# Tuning a minibinder against a bacterial tRNA/rRNA methyltransferase/putative endonuclease

A methionine offers its flexible, oily side chain from a helix near the end of the target, among leucines and basic residues. The target is a bacterial tRNA/rRNA methyltransferase/putative endonuclease, possibly just one domain of it.

Target sequence: MPFWTYMLHCADRSFYTGHTDDLQTRIAQHEAGATPGYTENRRPLKLVWSQQFGTRMEALEAERQIKGWSRAKKLALIREDWKLISMLARSNKEK

The binder has 83 residues and meets the target with its third and fourth helices.

Starting design: MSEELKKFVEEVKKKAEPVIDGGGSIKELVDVVLEELEKRYKNNEDLIIEALVELAKAVYEKGVNPEKFLEEGIDKADDILAQ

The predicted pose of the binder on its target:
Amino acid sequence: MPFWTYMLHCADRSFYTGHTDDLQTRIAQHEAGATPGYTENRRPLKLVWSQQFGTRMEALEAERQIKGWSRAKKLALIREDWKLISMLARSNKEK
Amino acid sequence: MSEELKKFVEEVKKKAEPVIDGGGSIKELVDVVLEELEKRYKNNEDLIIEALVELAKAVYEKGVNPEKFLEEGIDKADDILAQ
């Protein structure tokens, strides 16, 4: 059974990160306002990144990691700019 | 990256260099950069972000922290785009 970590771009330009076992249904719920919380008043939403995992624990760990990332790293992830991700990772080590 | 964006990024780099060479803060640097990006790309988030990414790579070569530059730049761009 696949699990997903995903990221939504909200109308206020913030990012929401979550996990699910049914990506299409969860995105539809967010867009319909059927998910109380962060995204309900920040619609319209756009799915900007997702990744499939084999276990819920893997998806949860990815979610926790990505939630802790700066906006710069999240934007690099969305753009799939691995050189930028590497550059940002090196810069953070210097601090 | 389009040729138009490459040329514009080079122009902005030239305007940013005196701030970097003069020991200016990241906030001062971002103010100069975003003034130019707003003039060129107001209401186009994708192009503003793309330009900021390329400029972050350029300022990194000059010893500026690219993550701090991007964080400050994105914050200011959000303010501009919210108008």

All structures and binding effects here are computed rather than measured, and they may be mistaken. Each round makes one or more substitutions in the working design, meaning the best binder so far.

1. What does p.Lys57Tyr do in the binder's third helix? Predicted affinity rises. The lysine forms a salt bridge with target Asp81 and rests against target Met87. Tyrosine gives up the bridge but keeps the methionine contact, leans on target Lys83 and hydrogen-bonds to the backbone of target Leu84. A broad ring with a polar tip seems to suit this partly oily, partly polar surface. Tyr57 joins the working design.

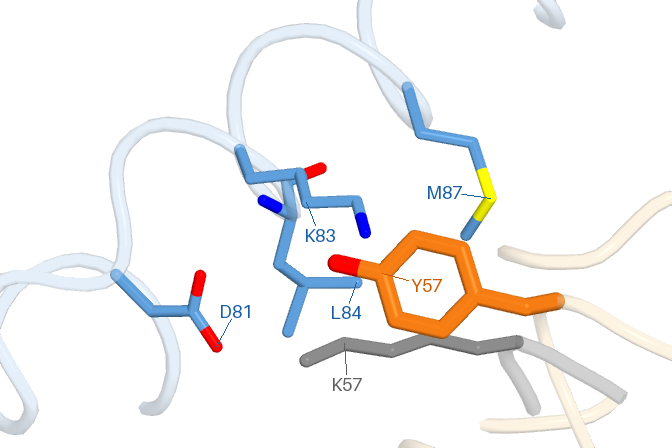
The p.Lys57Tyr substitution, with the old side chain in gray, the new one in orange and target Asp81, Lys83, Leu84 and Met87 in blue. Each close-up shows one of several predicted models, with close polar atoms joined by dashes; the discussion ignores those that don't recur across predictions.

2. How does p.Glu71Asn fare in the fourth helix? It raises predicted affinity and is kept. The glutamate hydrogen-bonds to the backbone of target Arg71 and Ala72 and lies against that arginine. Asparagine retains only the bond to Ala72, and binder Glu67 stops nestling against target Ser70. These losses do not explain the gain, though a short, neutral amide may be easier to bury beside the target backbone than a charge.

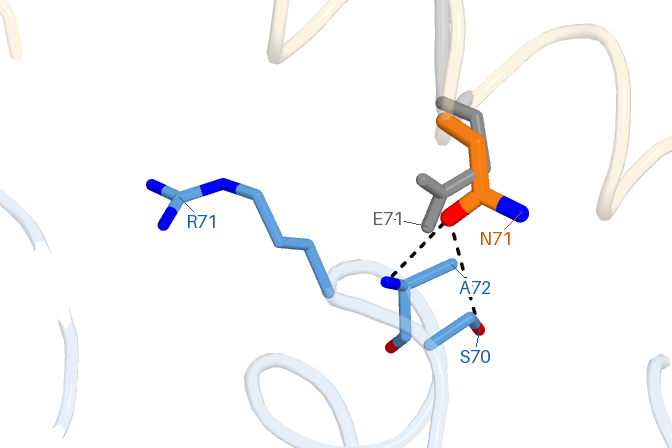
The p.Glu71Asn substitution beside target Ser70, Arg71 and Ala72.

3. What follows from p.Ile74Glu, a turn farther along that helix? Predicted affinity falls steeply. Isoleucine sits against target Arg71, whereas the glutamate variant cannot be placed on the target with confidence. An acid might look like a natural partner for arginine, but this position probably needs a nonpolar group against the arginine's hydrocarbon stem. Binder Ile74 stays.

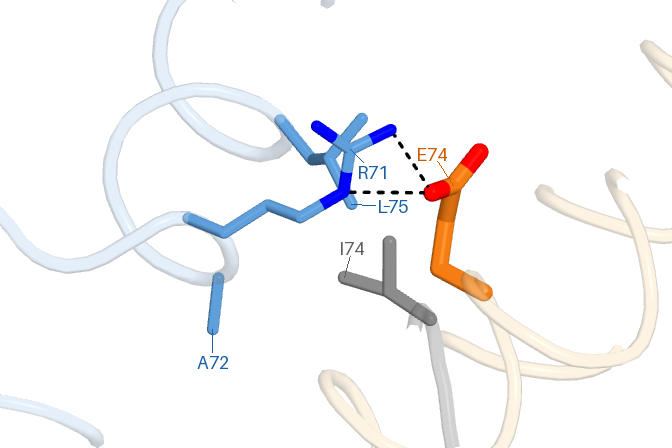
The p.Ile74Glu substitution with target Arg71, Ala72 and Leu75.

4. What is the effect of p.Ala56Thr in the third helix? Predicted affinity rises, and Thr56 is carried forward. Alanine only grazes target Met87, while threonine lightly brushes target Leu84 as well. Elsewhere, binder Ile74 gains contact with target Leu75, and binder Tyr60 loses its contact with target Ser91 and its hydrogen bond to target Glu94. The added bulk may shift how the helices settle, but these mixed changes give no clear cause.

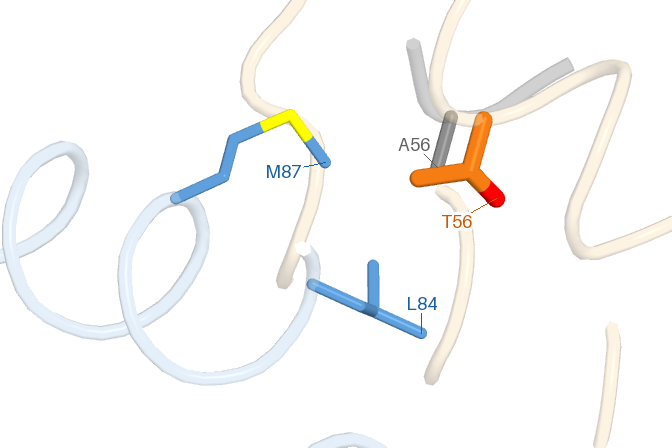
The p.Ala56Thr substitution near target Leu84 and Met87.

5. What happens when p.Tyr60Lys in the third helix accompanies p.Ile74Phe in the fourth? There is a large fall in predicted affinity, and neither is kept. In the working design, Tyr60 lies on target Met87, and Ile74 on target Arg71 and Leu75. The variant has no reliable bound arrangement. Lysine may cover the methionine poorly, or phenylalanine may be too bulky for its niche, but the pair does not reveal which matters.

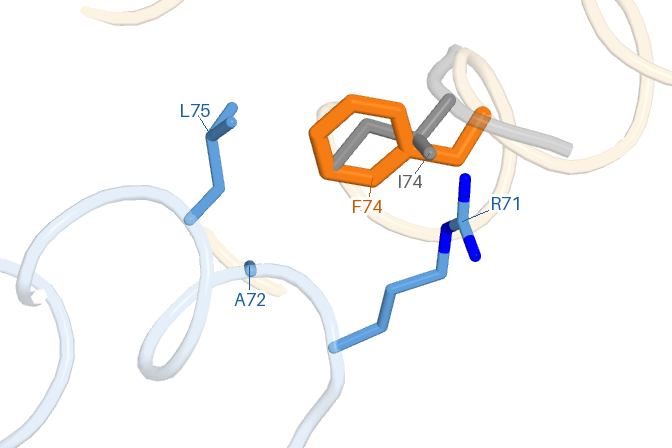
The p.Ile74Phe substitution with target Arg71, Ala72 and Leu75.

6. How does the binder respond to p.Glu54Gln in the third helix with p.Pro66Ala at the start of the fourth? Its predicted affinity rises, and both enter the working design. Position 54 makes no lasting target contact in either form. The proline touches target Met87, Leu88 and Ser91, while alanine keeps Met87 and hydrogen-bonds to Ser91 through its own backbone, which now has the amide hydrogen that proline lacks. Binder Glu50 also gains a salt bridge to target Arg79, binder Leu70 reaches target Leu88, and binder Asn71 bonds to the backbone of target Arg71. The interface appears to settle more favorably, though neither substitution can be credited alone.

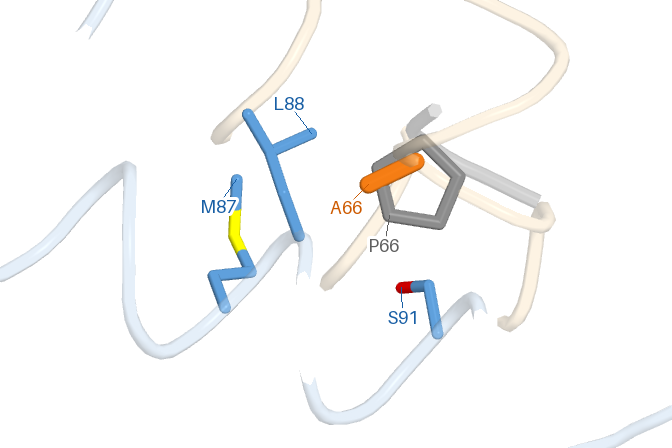
The p.Pro66Ala substitution beside target Met87, Leu88 and Ser91.

7. What comes of p.Asp46Glu, early in the third helix? Predicted affinity holds about level. Neither acid has a steady contact with the target, so lengthening the side chain while keeping its charge probably alters little at the interface. The working design retains Asp46.

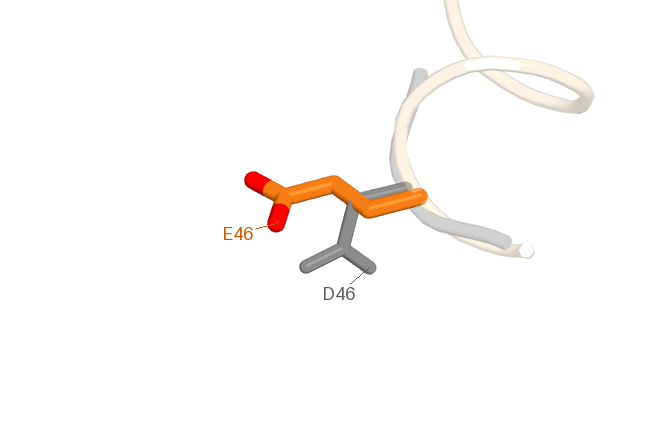
The p.Asp46Glu substitution, with no target residue close enough to be drawn.

8. Where do p.Thr56Ala and p.Tyr60Glu, a turn apart in the third helix, take the design? Predicted affinity falls sharply, and both are dropped. Alanine loses the light touch on target Leu84, and glutamate still meets target Met87 but lacks the hydrogen bond that Tyr60 now makes to target Arg90. Binder Glu67 gains contact with target Leu88, but binder Val53, Tyr57 and Asn65 lose their respective links to target Arg79, Asp81 and Ser91. Undoing round 4 and removing the ring may both contribute.

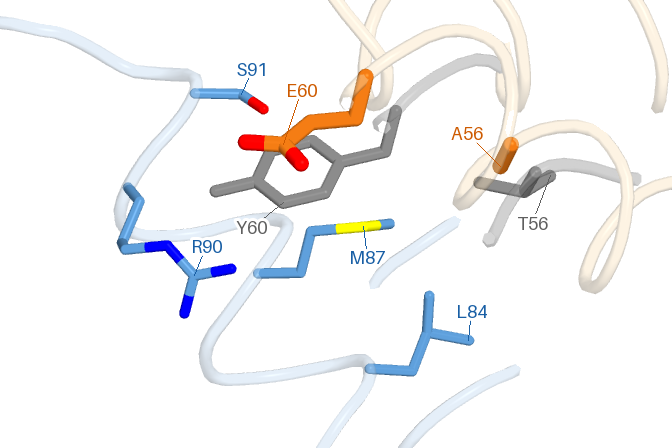
The p.Tyr60Glu and p.Thr56Ala substitutions with target Leu84, Met87, Arg90 and Ser91.

9. What does p.Ile74Leu bring to the fourth helix? Predicted affinity is essentially unchanged. Isoleucine now touches target Arg71, Ala72 and Leu75, and leucine keeps all but Ala72, while binder Tyr57 loses its hold on target Leu84. Set beside round 3, this suggests that a medium-sized aliphatic side chain matters more here than its exact branching. Ile74 remains in the working design.

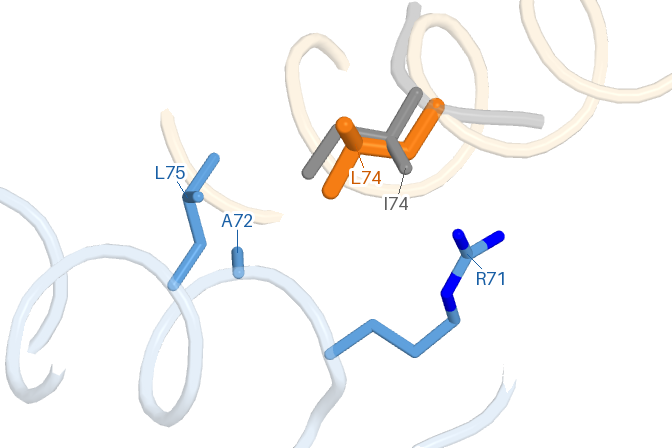
The p.Ile74Leu substitution against target Arg71, Ala72 and Leu75.

10. How does p.Tyr57Leu play out in the third helix? Predicted affinity falls, so the tyrosine stays. By now it spreads over target Lys83, Leu84 and Met87, with hydrogen bonds to target Asp81 and the Leu84 backbone. Leucine reaches only Met87, and a new contact between binder Glu67 and target Leu88 does not make up the difference. Oiliness alone seems a poor replacement for the ring's reach and hydroxyl.

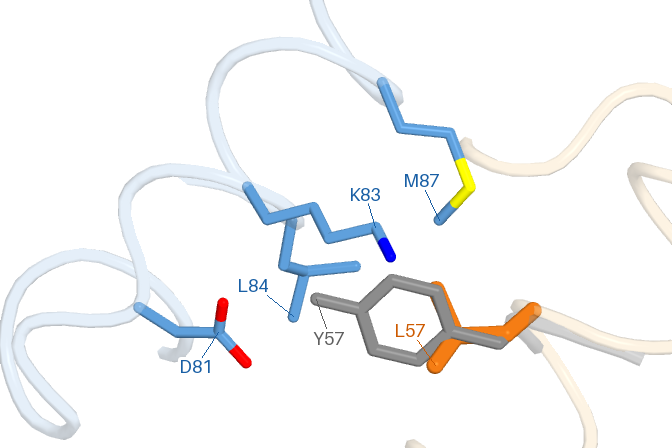
The p.Tyr57Leu substitution among target Asp81, Lys83, Leu84 and Met87.

11. What results from pairing p.Glu50Gln in the third helix with p.Leu70Lys in the fourth? Predicted affinity falls a long way, and the pair is discarded. Binder Glu50 normally bridges to target Arg79, and binder Leu70 nestles among target Ala72, Leu84 and Leu88. How the variant would sit on the target is uncertain. Neutralizing the acid and pushing a charge into a nonpolar patch are both plausible costs, which this round cannot separate.

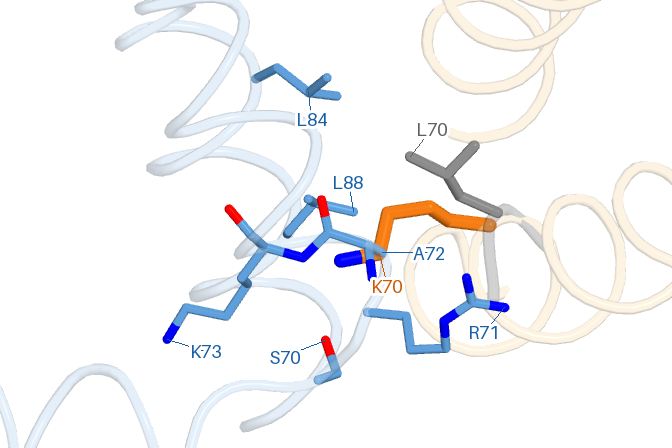
The p.Leu70Lys substitution, laid onto the earlier design's pose, with target residues including Ala72, Leu84 and Leu88.

12. What about p.Lys13Gly in the binder's first helix? Predicted affinity hardly moves. Neither lysine nor glycine engages the target in any sustained way, which probably accounts for the result. Glycine generally destabilizes helices, but no clear penalty appears here. The working design keeps its lysine.

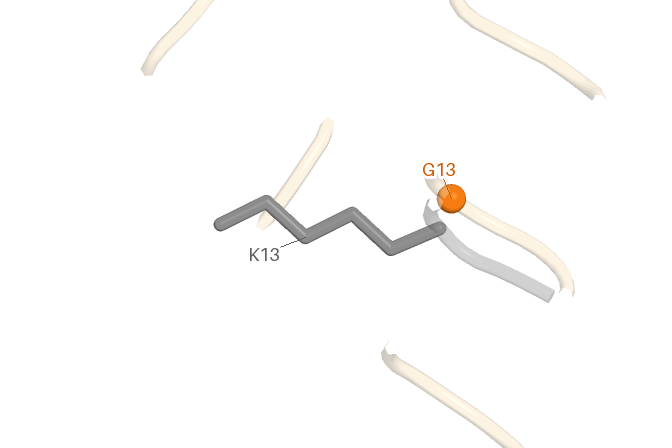
The binder's p.Lys13Gly substitution, with no target residue near enough to show.

13. What do the neighboring substitutions p.Ala66Tyr and p.Glu67Ser do in the fourth helix? Together they cause a steep fall in predicted affinity, and neither is adopted. Tyrosine touches target Met87 and bonds to its backbone, but the alanine's backbone bond to target Ser91 is gone. Serine gives up the glutamate's hydrogen bond to target Ser70 and merely skims target Leu88 and Ser91. Binder Ile49, Val53 and Tyr57 also lose packing against target Leu75, Arg79 and Leu84, respectively. Those distant losses suggest that the binder shifts, whether from added bulk, lost bonds or both.

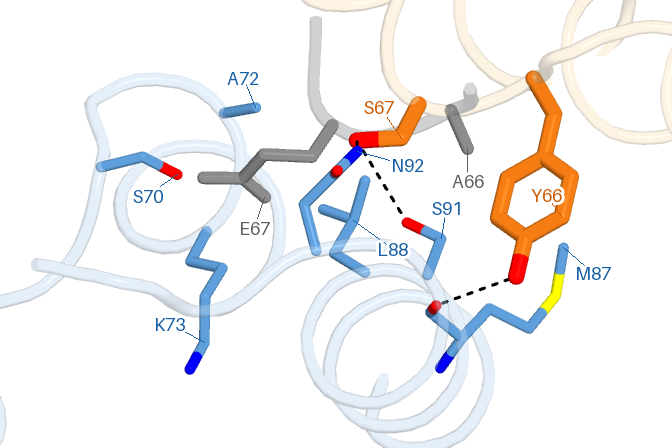
The p.Glu67Ser and p.Ala66Tyr substitutions with target residues including Ser70, Met87, Leu88 and Ser91.

14. How does the fourth helix take p.Asn71Tyr? Predicted affinity falls far below that of the working design, which keeps Asn71. Asparagine hydrogen-bonds to the backbone of target Arg71 and Ala72, whereas tyrosine makes only glancing contact with target Ser70 and Ala72. Binder Asp75 loses its salt bridge to target Arg71, and binder Ile49 and Asp78 lose packing against target Leu75 and Arg13, respectively. The ring is probably too large for so close an approach to the backbone, in keeping with the shorter residue's advantage in round 2.

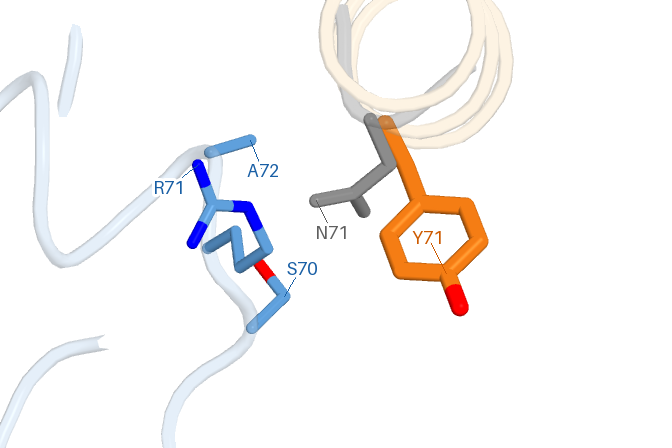
The p.Asn71Tyr substitution beside target Ser70, Arg71 and Ala72.

15. What is the outcome of p.Tyr60Val in the third helix? Predicted affinity falls. Valine preserves contact with target Met87 but cannot supply the tyrosine's hydrogen bond to target Arg90, and binder Asn71 loses its bond to the backbone of target Arg71. This position appears to benefit from a side chain that both covers the methionine and reaches a polar partner. Binder Tyr60 is retained.

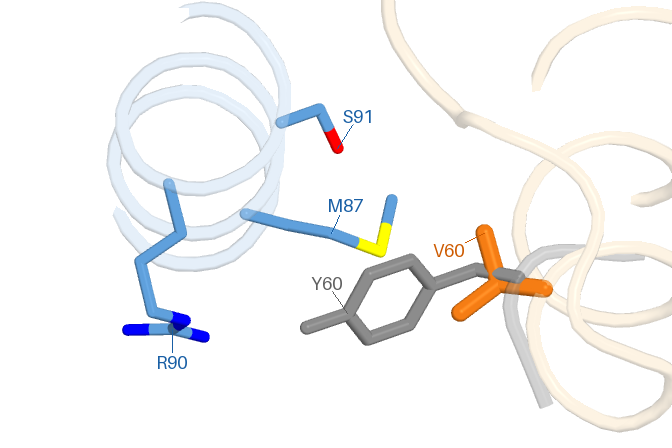
The p.Tyr60Val substitution with target Met87, Arg90 and Ser91.

16. Where does p.Leu70Arg in the fourth helix lead? The fall in predicted affinity is large, and the leucine stays. Leucine fits against target Ala72, Leu84 and Leu88, while the arginine variant yields no trustworthy placement. A long, charged side chain probably cannot be buried on this nonpolar patch. The same reasoning could apply to the lysine in round 11.

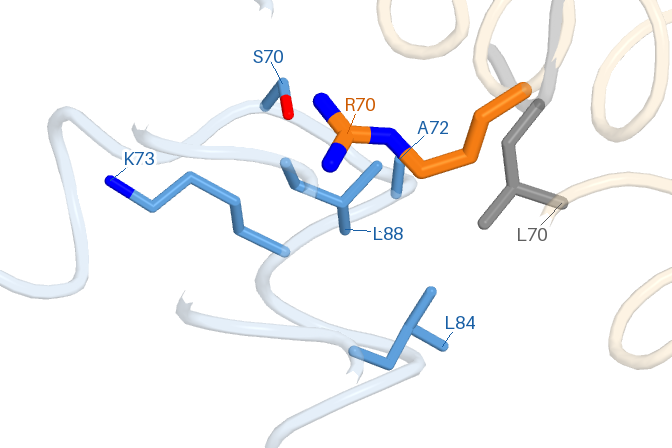
The p.Leu70Arg substitution, laid onto the earlier design's pose, with target Ser70, Ala72, Lys73, Leu84 and Leu88.

17. What does p.Glu50Val do in the third helix? Predicted affinity falls, and the glutamate is kept. Its salt bridge with target Arg79 gives way to a faint touch from valine, although binder Glu67 gains contact with target Leu88. The missing charge pair is the likely cost.

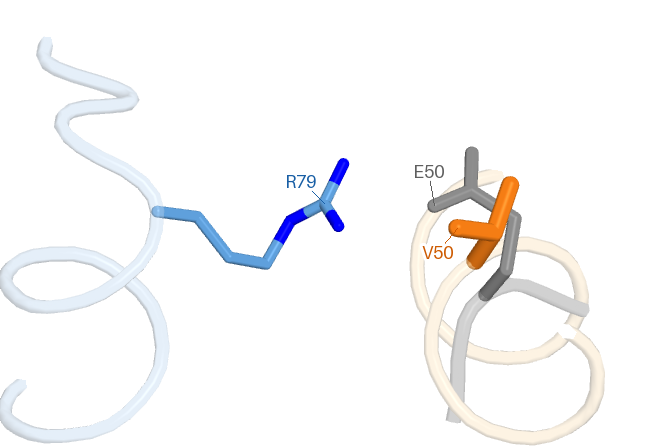
The p.Glu50Val substitution next to target Arg79.

The best design overall is the one reached in round 6, carrying p.Glu54Gln, p.Ala56Thr, p.Lys57Tyr, p.Pro66Ala and p.Glu71Asn. Its predicted affinity is far above that of the starting design, and its interface is modelled with confidence.

Final design: MSEELKKFVEEVKKKAEPVIDGGGSIKELVDVVLEELEKRYKNNEDLIIEALVQLTYAVYEKGVNAEKFLNEGIDKADDILAQ

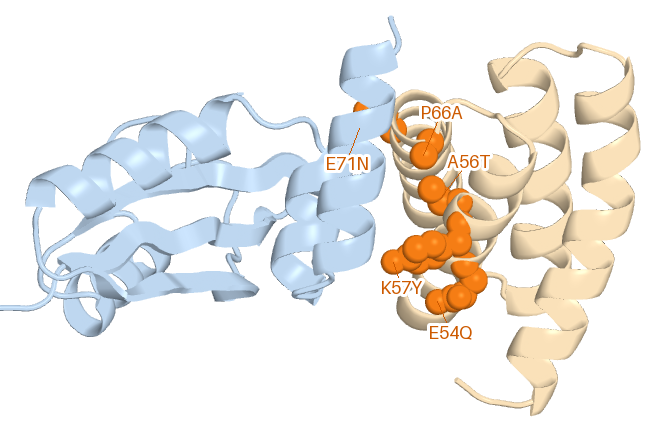
The whole final complex, with the target in pale blue, the binder in pale orange and the side chains that differ from the start as orange spheres.

Against this target, the predictions favor an aliphatic center with polar contacts around it. Binder Leu70 covers target Ala72, Leu84 and Leu88, while isoleucine or leucine at binder position 74 lies against target Arg71 and Leu75. Tyrosines at binder positions 57 and 60 cover target Met87 and hydrogen-bond to target Asp81 and Arg90, respectively. A compact asparagine at binder position 71 meets the target backbone, and glutamate at position 50 pairs with target Arg79. Binder Thr56 is also favored, as is Ala66, although the alanine's evidence comes only from paired substitutions. Binder Glu45, Asp75 and Asp78 supply acids to the area around target Arg13 and Arg71, but their importance is untested.

The predictions argue against a positive charge at binder position 70, an acid at 74, a bulky ring at 71, and smaller, purely nonpolar side chains in place of the binder's Glu50, Tyr57 or Tyr60.